# Swapping side chains on an antibody against a TetR-family domain

The target is the TetR transcriptional regulator CgmR-like C-terminal domain-containing protein from Acidovorax sp. Leaf78: MWPIMSMAMLMARQHPQLPPLAAAPARATDAVFEDFLSDFRVHFDESLATEPAGAAQHIRAYVRALCGSVMADGGHQANHARAALQHPEYLAMWSEFIDELFAQDTVEPQVMLVCRYATGGLWYALLLGHAAPASDLQSLGEFLLALTVARE

The starting binder is an antibody Fv: VH: EVQLVESGGGLVQPGGSLRLSCAASGFTSRSFNMHWVRQAPGKGLEWVAYISVLAGTTSYADSVKGRFTISADTSKNTAYLQMNSLRAEDTAVYYCARRINLDRSPSFLEGYRVLAYWGQGTLVTVSS VL: DIQMTQSPSSLSASVGDRVTITCRASQSISGNLAWYQQKPGKAPKLLIYSTDYLQSGVPSRFSGSRSGTDFTLTISSLQPEDFATYYCQQYYSESLTFGQGTKVEIK

Predicted starting complex, target first:
């Protein structure tokens, strides 16, 4: 997270012809983040509506929304996410949301950790411009969902 | 249960210094953020300062810039307000407060600077 | 800084009355307006944010509305526990500002 933000700030300082990242109007950045959240919310709410109540309800809805919809198009939606999450406050707010989402579930700590970092890795790859192929998203999603099922 | 507990208030002379603490508990988020808001006796609320550790940002009201410093120790879930060059007009009850987290509500982005959790306050009196 | 002007500064009302408090912003703040309730000796309590969205646990007799830069908090049927001071707060800018407060006294 921080290395990407630091690199962008360094590039802005080393290239004075480019506007600094902080020069963008707060309202324009807000609109991009609002669009990202609106899109995510649609997919998350659809996934949550199909999940039965249970110990992994919210994590499973998140995995389905992320792997099945939000990340699947490496185009318009990904560009909004990339632009929005480079803003430090929006990245912090997103991290807080994910923490709260995961805290609502009671899966085993190791399963929670794997789901947290695996989905975080998808975001990190997106911010680097390395959108995951649809087959990788499907494979990862299926694997994480399987981990959230009680094993005994 | 979510709790914020301020401490460190007291009597101090003009030009003096004081450090306030805000201990947070019951929060599940690893992202640490905190506001300080003050209320002079018989007066309204005045925002003082904000920190977000993950975002790497701090901000201050003009009335305290250069004199007050907000900081945090995330290992203790504690925010601090270092107050230097204190003046009589800094006399107030100092509250720490934490912003609302994102949720599924249609308004949650617009609410991210809204103060959902408050401590009990600690009194700072600046007088000779 | 964005100035928030509340009116009235105080009011007296009876239980069951409809109470209206207004708050005017010195510039456009979009819908980025919150309302707080504060009882004597207590910290403020969040009632409403985003102009009209009720915080969890807040009774439905509280409502908010907007016309341009004028914002209104309404208590549809005043209860004895609503005896308090009410503050609006803009959060459109990083420099948060509050209105001066409106004290609601029960006759």
């Amino acid at each position: 997270m921080w290395p990407i933000m630091s690199m962008a700030m360094l590039m802005a300082r080393q290239h004075p012809q480019l506007p600094p990242l902080a020069a963008a109007p707060a309202r324009a950045t807000d609109a991009v983040f609002e669009d990202f959240l609106s899109d995510f919310r649609v997919h998350f709410d659809e996934s949550l509506a199909t999940e039965p109540a249970g110990a992994a309800q919210h994590i499973r809805a998140y995995v389905r929304a992320l792997c099945g919809s939000v990340m699947a198009d490496g185009g318009h939606q990904a560009n909004h996410a990339r632009a929005a999450l480079q803003h430090p406050e929006y990245l912090a707010m997103w991290s807080e949301f994910i923490d709260e989402l995961f805290a609502q579930d009671t899966v085993e700590p190791q399963v929670m950790l794997v789901c947290r970092y695996a989905t975080g890795g998808l975001w990190y790859a997106l911010l680097l411009g390395h959108a995951a192929p649809a087959s990788d998203l499907q494979s990862l999603g299926e694997f994480l969902l399987a981990l959230t099922v009680a094993r005994e | 249960e979510v709790q914020l507990v301020e401490s460190g208030g007291g009597l101090v002379q003009p030009g003096g210094s004081l450090r306030l603490s805000c201990a947070a508990s019951g929060f599940t988020s690893r992202s640490f953020n905190m506001h300080w808001v003050r209320q002079a006796p018989g007066k309204g609320l005045e925002w003082v300062a904000y920190i977000s550790v993950l975002a790497g940002t701090t901000s201050y009201a003009d009335s305290v810039k250069g004199r007050f410093t907000i900081s945090a120790d995330t290992s203790k879930n504690t925010a601090y307000l270092q107050m230097n060059s204190l003046r009589a007009e800094d006399t107030a009850v100092y509250y720490c407060a934490r912003r609302i987290n994102l949720d599924r509500s249609p308004s949650f982005l617009e609410g991210y600077r809204v103060l959902a959790y408050w401590g009990q306050g600690t009194l700072v009196t600046v007088s000779s | 800084d964005i100035q928030m002007t509340q009116s009235p500064s105080s009011l007296s009302a009876s239980v069951g009355d409809r109470v209206t408090i207004t708050c005017r912003a010195s510039q456009s703040i979009s819908g980025n307006l919150a309302w707080y309730q504060q009882k004597p000796g207590k910290a403020p309590k969040l009632l409403i944010y985003s102009t009209d969205y009720l915080q969890s646990g807040v009774p439905s007799r509280f409502s908010g509305s907007r016309s341009g830069t004028d914002f209104t908090l309404t208590i549809s049927s005043l209860q004895p526990e609503d005896f308090a001071t009410y503050y609006c707060q803009q959060y459109y800018s990083e420099s948060l500002t509050f209105g001066q407060g409106t004290k609601v006294e029960i006759k």

The site lay on helices that mix acidic residues (E89, E96, D99) with hydrophobic ones (F33, L37, M93, F97). The heavy chain's first two binding loops hydrogen-bonded to the acids, while its third, CDR-H3, covered the hydrophobic patch and reached target R41 and D45.

Residues are numbered sequentially along each chain, without an antibody numbering scheme. All structures and outcomes here are computed predictions, untested by experiment.

## Heavy-chain R104→E

Binding was modelled for R104→E, which hurt it. The arginine had formed a salt bridge with target D45, and the variant found no reliable pose. Placing one acid beside another probably caused repulsion.

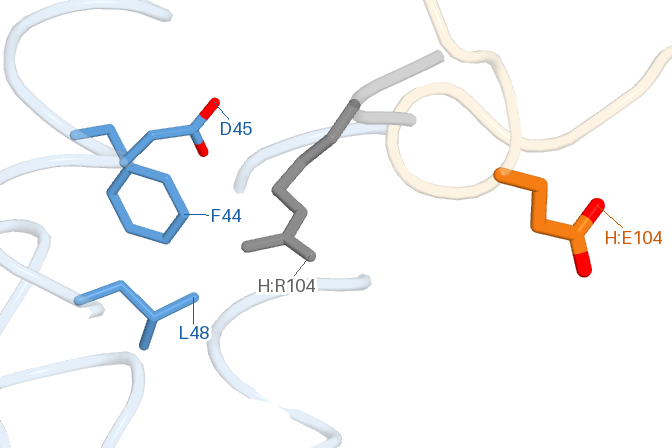
Heavy-chain R104→E laid onto the earlier pose near target F44, D45 and L48, with the old side chain gray, the new one orange and target residues blue. Only one of the repeated predictions is pictured each time, with dashes for its possible hydrogen bonds; the discussion ignores those that don't recur across predictions.

## Heavy-chain S29→T/S31→T/S52→D/F108→M

Against the starting design, S29→T/S31→T/S52→D/F108→M was predicted to bind worse. Heavy-chain S29 and S31 had hydrogen-bonded to target D99 and E96, and F108 had rested against target L37 and R41. The new aspartate may have sat too near target E89, but without a dependable pose the cause stayed open.

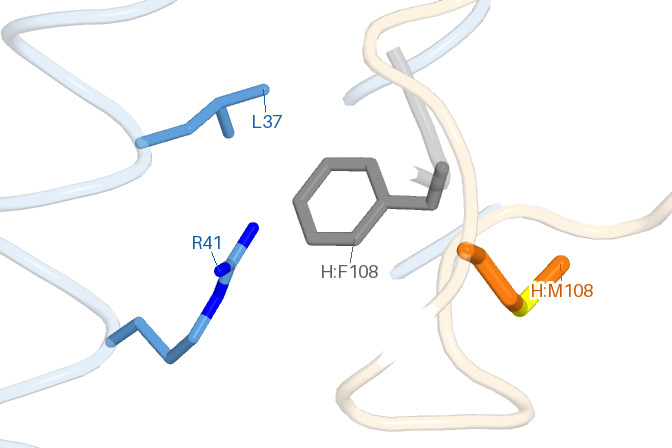
Heavy-chain F108→M overlaid on the earlier pose, with target L37 and R41.

## Heavy-chain P106→D

With P106→D, the target was expected to be held more weakly. The proline had only grazed target R41, and no convincing pose emerged without it. Its rigid ring may have helped shape the loop.

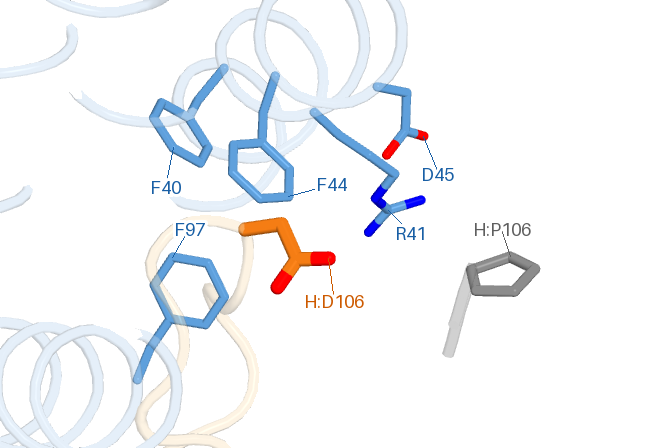
Heavy-chain P106→D overlaid on the earlier pose near target R41, F44 and D45.

## Heavy-chain L54→V/F108→M/Y112→E and light-chain S30→I

Checked computationally, this combination looked like a downgrade. Heavy-chain L54, F108 and Y112 had packed against target A92, L37 and M93 respectively, while light-chain S30 had no lasting contact. The pose became uncertain, perhaps because several packing residues changed at once.

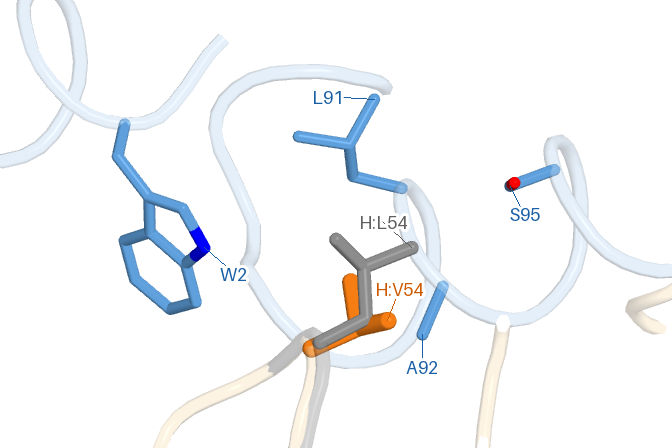
Heavy-chain L54→V overlaid on the earlier pose beside target L91, A92 and S95.

## Heavy-chain T28→N/S31→N/R104→G

Binding was modelled for T28→N/S31→N/R104→G, which helped it. Heavy-chain N28 let go of target A103, and N31 still touched target E96 but lacked serine's hydrogen bond. Heavy-chain G104 traded the D45 salt bridge for a backbone hydrogen bond to target R41.

The pose shifted, and heavy-chain R30 gained a salt bridge with target D99. Glycine's flexibility may have let CDR-H3 resettle, though no swap was isolated. This became the best design so far.

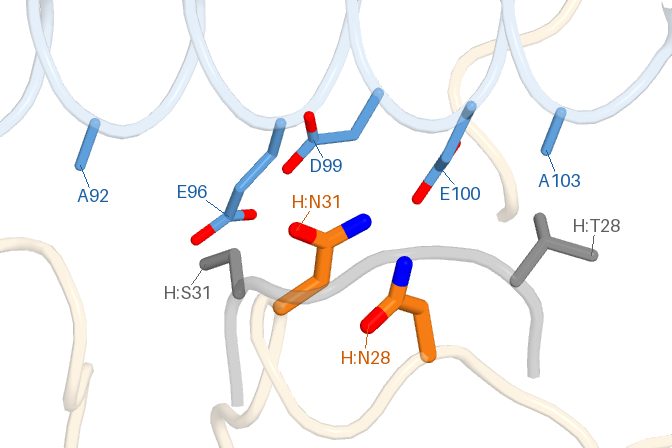
Heavy-chain S31→N and T28→N near target E96, D99 and A103.

## Heavy-chain L109→I

Against the best design so far, L109→I was predicted to bind far worse. The leucine had no stable target contact in that design, so the contacts don't explain why the variant failed to settle into a pose.

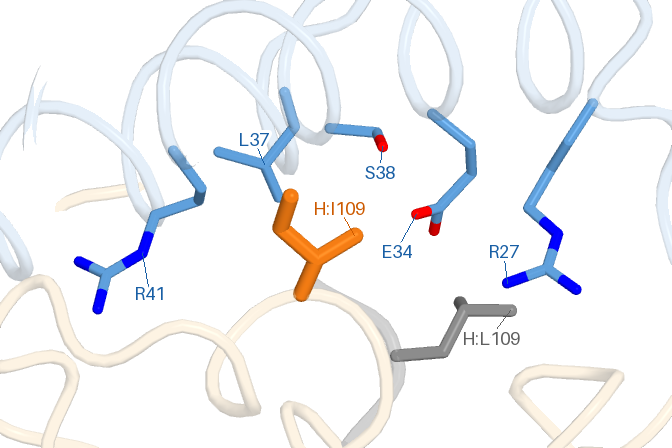
Heavy-chain L109→I overlaid on the earlier pose near target E34, L37 and R41.

## Heavy-chain D103→L

With D103→L, the target was expected to be held more tightly. The aspartate had made no lasting contact. In a shifted pose, leucine nestled against target F44, F97, E100 and Q104, and its backbone hydrogen-bonded to target R41 and E100.

An oily side chain plausibly suited those aromatic rings better than a charge that E100 would repel. The swap was carried forward.

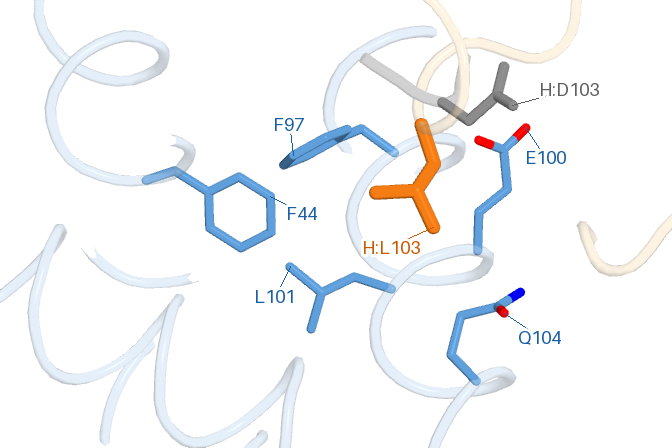
Heavy-chain D103→L among target F44, F97, E100, L101 and Q104.

## Heavy-chain Y50→F/T57→E/F108→Y

Checked computationally, Y50→F/T57→E/F108→Y looked like a step down. Heavy-chain Y50 and T57 had both hydrogen-bonded to target E89. Phenylalanine lacked the necessary hydroxyl, and glutamate brought a like charge close. As the pose moved, heavy-chain Y108 left target L37, W94 and F97 for R41. Any of these could have contributed.

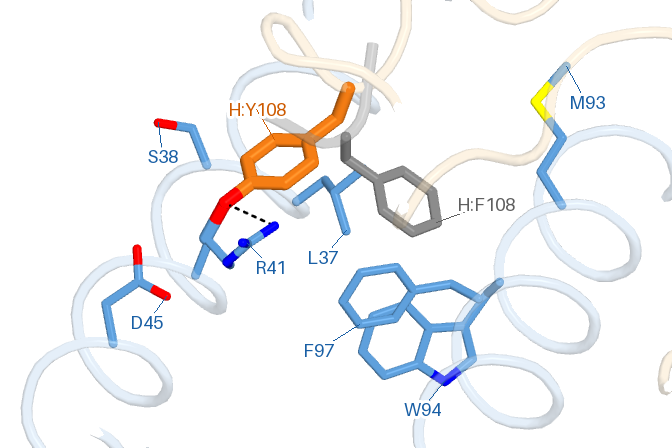
Heavy-chain F108→Y with target L37, R41, W94 and F97.

## Heavy-chain N31→Y/Y50→K/L54→T/L109→N

Binding was modelled for N31→Y/Y50→K/L54→T/L109→N, which weakened it. Heavy-chain Y31 hydrogen-bonded to target S95 and D99 instead of A92 and E96, K50 formed a salt bridge with target E89, and T54 stayed on target A92.

Heavy-chain L109, however, had by now settled against target E34, Y90 and M93, whereas asparagine merely brushed target S38. That lost packing may have outweighed the new polar contacts.

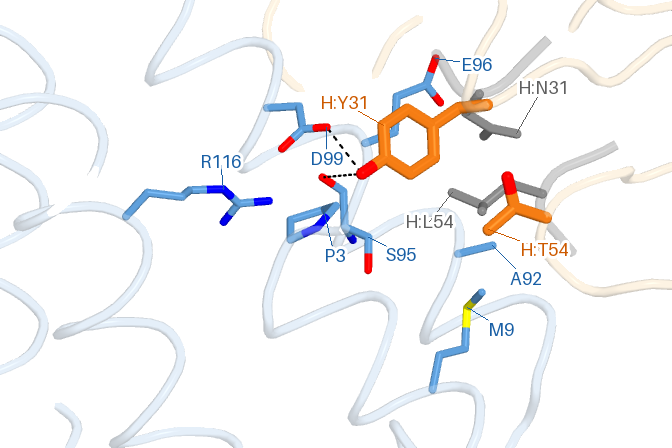
Heavy-chain N31→Y and L54→T near target A92, S95, E96 and D99.

## Heavy-chain N31→Y/L54→I/R99→P

Against the best design so far, N31→Y/L54→I/R99→P was predicted to bind much worse. Heavy-chain Y31 behaved as in the previous variant, and I54 kept its place on target A92. Proline erased heavy-chain R99's salt bridges with target E89 and E96, making it the likeliest cause on this acidic surface.

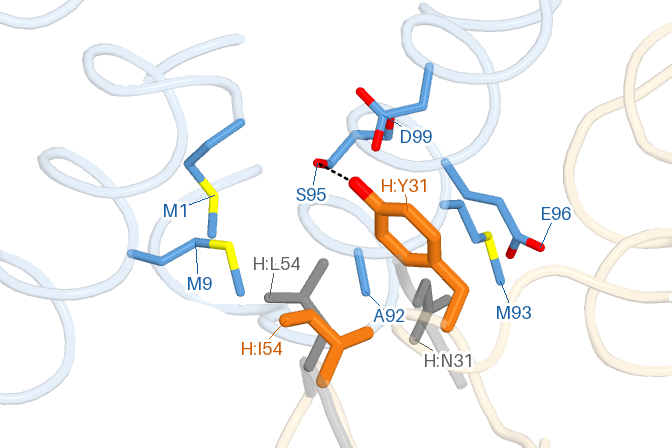
Heavy-chain N31→Y and L54→I beside target A92, S95, E96 and D99.

## Heavy-chain L103→I/S107→R and light-chain Y92→S

With these swaps, the target was expected to be held less tightly. Heavy-chain I103 kept most of leucine's packing and reached target L101, but lost target F44 and the backbone bond to E100. Isoleucine branches close to the backbone and may have fitted less well. Neither heavy-chain R107 nor light-chain S92 engaged the target steadily.

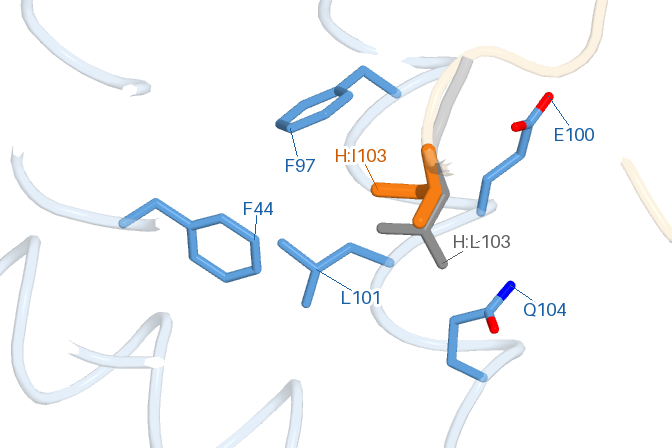
Heavy-chain L103→I among target F44, F97, E100, L101 and Q104.

## Heavy-chain L54→A/L103→V/Y112→F and light-chain Y92→F

Checked computationally, this set looked like a downgrade. Heavy-chain V103 kept its backbone bonds but traded target F44 for L101. Heavy-chain A54 moved from target A92 to D99, F112 stayed on target M93 but left Y90, and light-chain F92 made only glancing contact. Hydrogen bonds to target E89 and E96 also disappeared, so no single cause stood out.

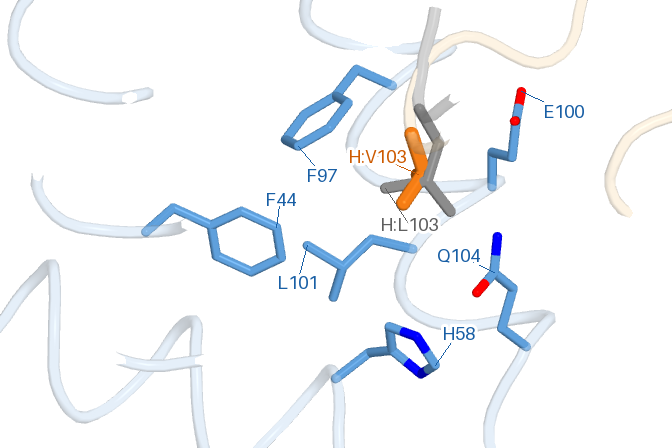
Heavy-chain L103→V with target F44, F97, E100 and L101.

## Heavy-chain R98→P/L102→Y/S107→Y

Binding was modelled for R98→P/L102→Y/S107→Y, which reduced it. Proline removed heavy-chain R98's salt bridge with target E96. Heavy-chain L102 had lain against target M93, E96 and F97, but tyrosine held no lasting contact there, possibly because it was too bulky. The pose shifted, and heavy-chain Y107 only skimmed target R41, as serine had.

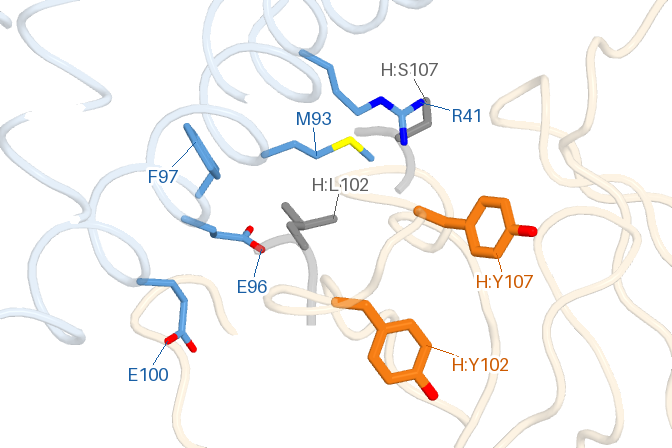
Heavy-chain L102→Y and S107→Y near target R41, M93, E96 and F97.

## Heavy-chain F108→I

Against the best design so far, F108→I was predicted to bind about equally well. Isoleucine kept target L37 and F97 and exchanged W94 for M93, suggesting that this spot needed hydrophobic bulk more than an aromatic ring. The swap was not adopted here.

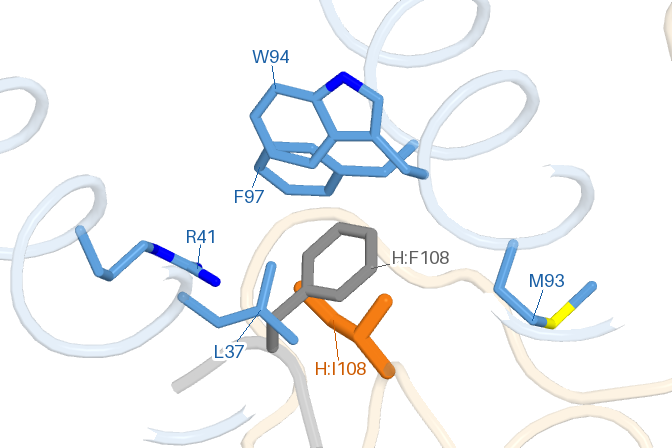
Heavy-chain F108→I against target L37, M93, W94 and F97.

## Heavy-chain N28→D/L54→F/R99→L/L109→S

With N28→D/L54→F/R99→L/L109→S, the target was expected to be held far more weakly. No credible pose remained. Losing both heavy-chain R99's salt bridges and L109's packing probably mattered, although heavy-chain N28 and L54 had also touched the target, at A103 and A92.

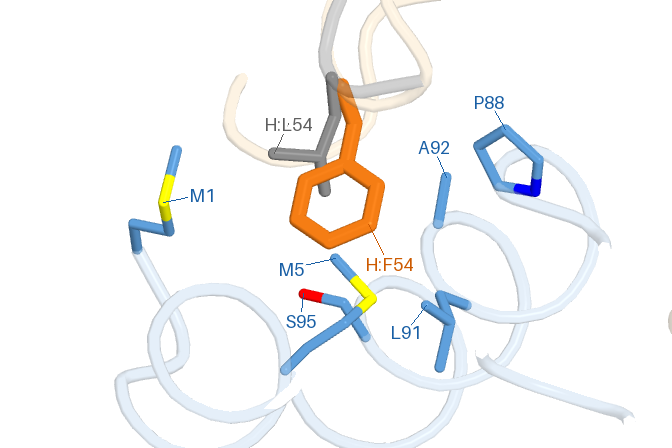
Heavy-chain L54→F overlaid on the earlier pose near target P88, L91 and A92.

## Heavy-chain L54→V/F108→K and light-chain S93→L

Checked computationally, this trio looked like a large downgrade, and its pose was unreliable. Heavy-chain F108 had sat among target L37, W94 and F97, where burying lysine's charge would likely be costly. Heavy-chain L54 had touched target A92, while light-chain S93 had no stable contact to lose.

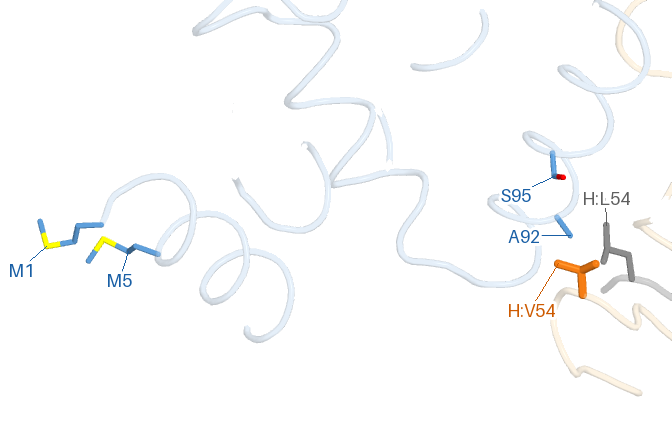
Heavy-chain L54→V near target A92 and S95.

## Heavy-chain N31→S/M34→I/F108→I/L109→I

Binding was modelled for N31→S/M34→I/F108→I/L109→I, which improved it. Heavy-chain I109 gave up target Y90 but spread across D30, F33, E34, L37 and M93, while I108 held target L37 and F97. The restored heavy-chain S31 left target A92, lay against E96 and hydrogen-bonded to D99. Heavy-chain position 34 stayed out of contact, and the swaps were kept together.

L109→I alone had fared far worse in an earlier design, and F108→I alone had made little difference. The effect of a swap therefore seemed to depend on the surrounding loop.

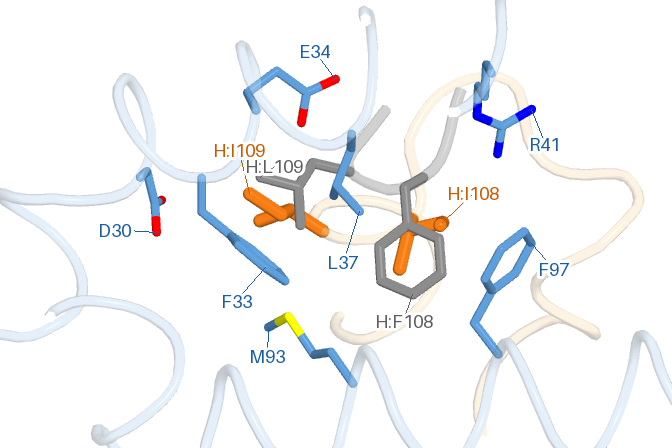
Heavy-chain L109→I and F108→I against target F33, E34, L37, M93 and F97.

## The final design

That last variant was the best overall: VH: EVQLVESGGGLVQPGGSLRLSCAASGFNSRSFNIHWVRQAPGKGLEWVAYISVLAGTTSYADSVKGRFTISADTSKNTAYLQMNSLRAEDTAVYYCARRINLLGSPSIIEGYRVLAYWGQGTLVTVSS VL: DIQMTQSPSSLSASVGDRVTITCRASQSISGNLAWYQQKPGKAPKLLIYSTDYLQSGVPSRFSGSRSGTDFTLTISSLQPEDFATYYCQQYYSESLTFGQGTKVEIK

It carried heavy-chain T28→N/M34→I/D103→L/R104→G/F108→I/L109→I. It was predicted to bind far better than the start, with moderate confidence in the modelled interface.

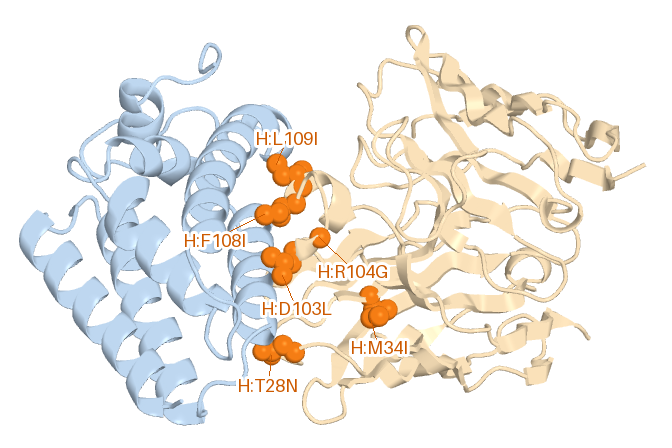
The final complex, with the target pale blue, the binder pale orange and side chains that differ from the start as orange spheres.

## What this target wants

The predictions favor aliphatic side chains on CDR-H3, covering target F33, L37, M93, F97 and L101. That meant leucine at heavy-chain 102 and 103 and, in the final loop, isoleucine at 108 and 109. D103→L was the only swap shown to improve predicted binding by itself.

Around that core, they favor positive charges and hydrogen-bond donors facing the target's acids. Heavy-chain R99 paired with target E96 and E100, R30 with D99, and R113 with D30 and E89, supported by heavy-chain S31, N33 and Y112. Heavy-chain L54 rested on target A92, and every variant replacing it fared worse, though always alongside other swaps.

They disfavor acids at heavy-chain 103, 104 and 106. More tentatively, since these came in combinations, avoid an acid near target E89, polar or charged residues at heavy-chain 108 and 109, and the loss of heavy-chain R98 or R99.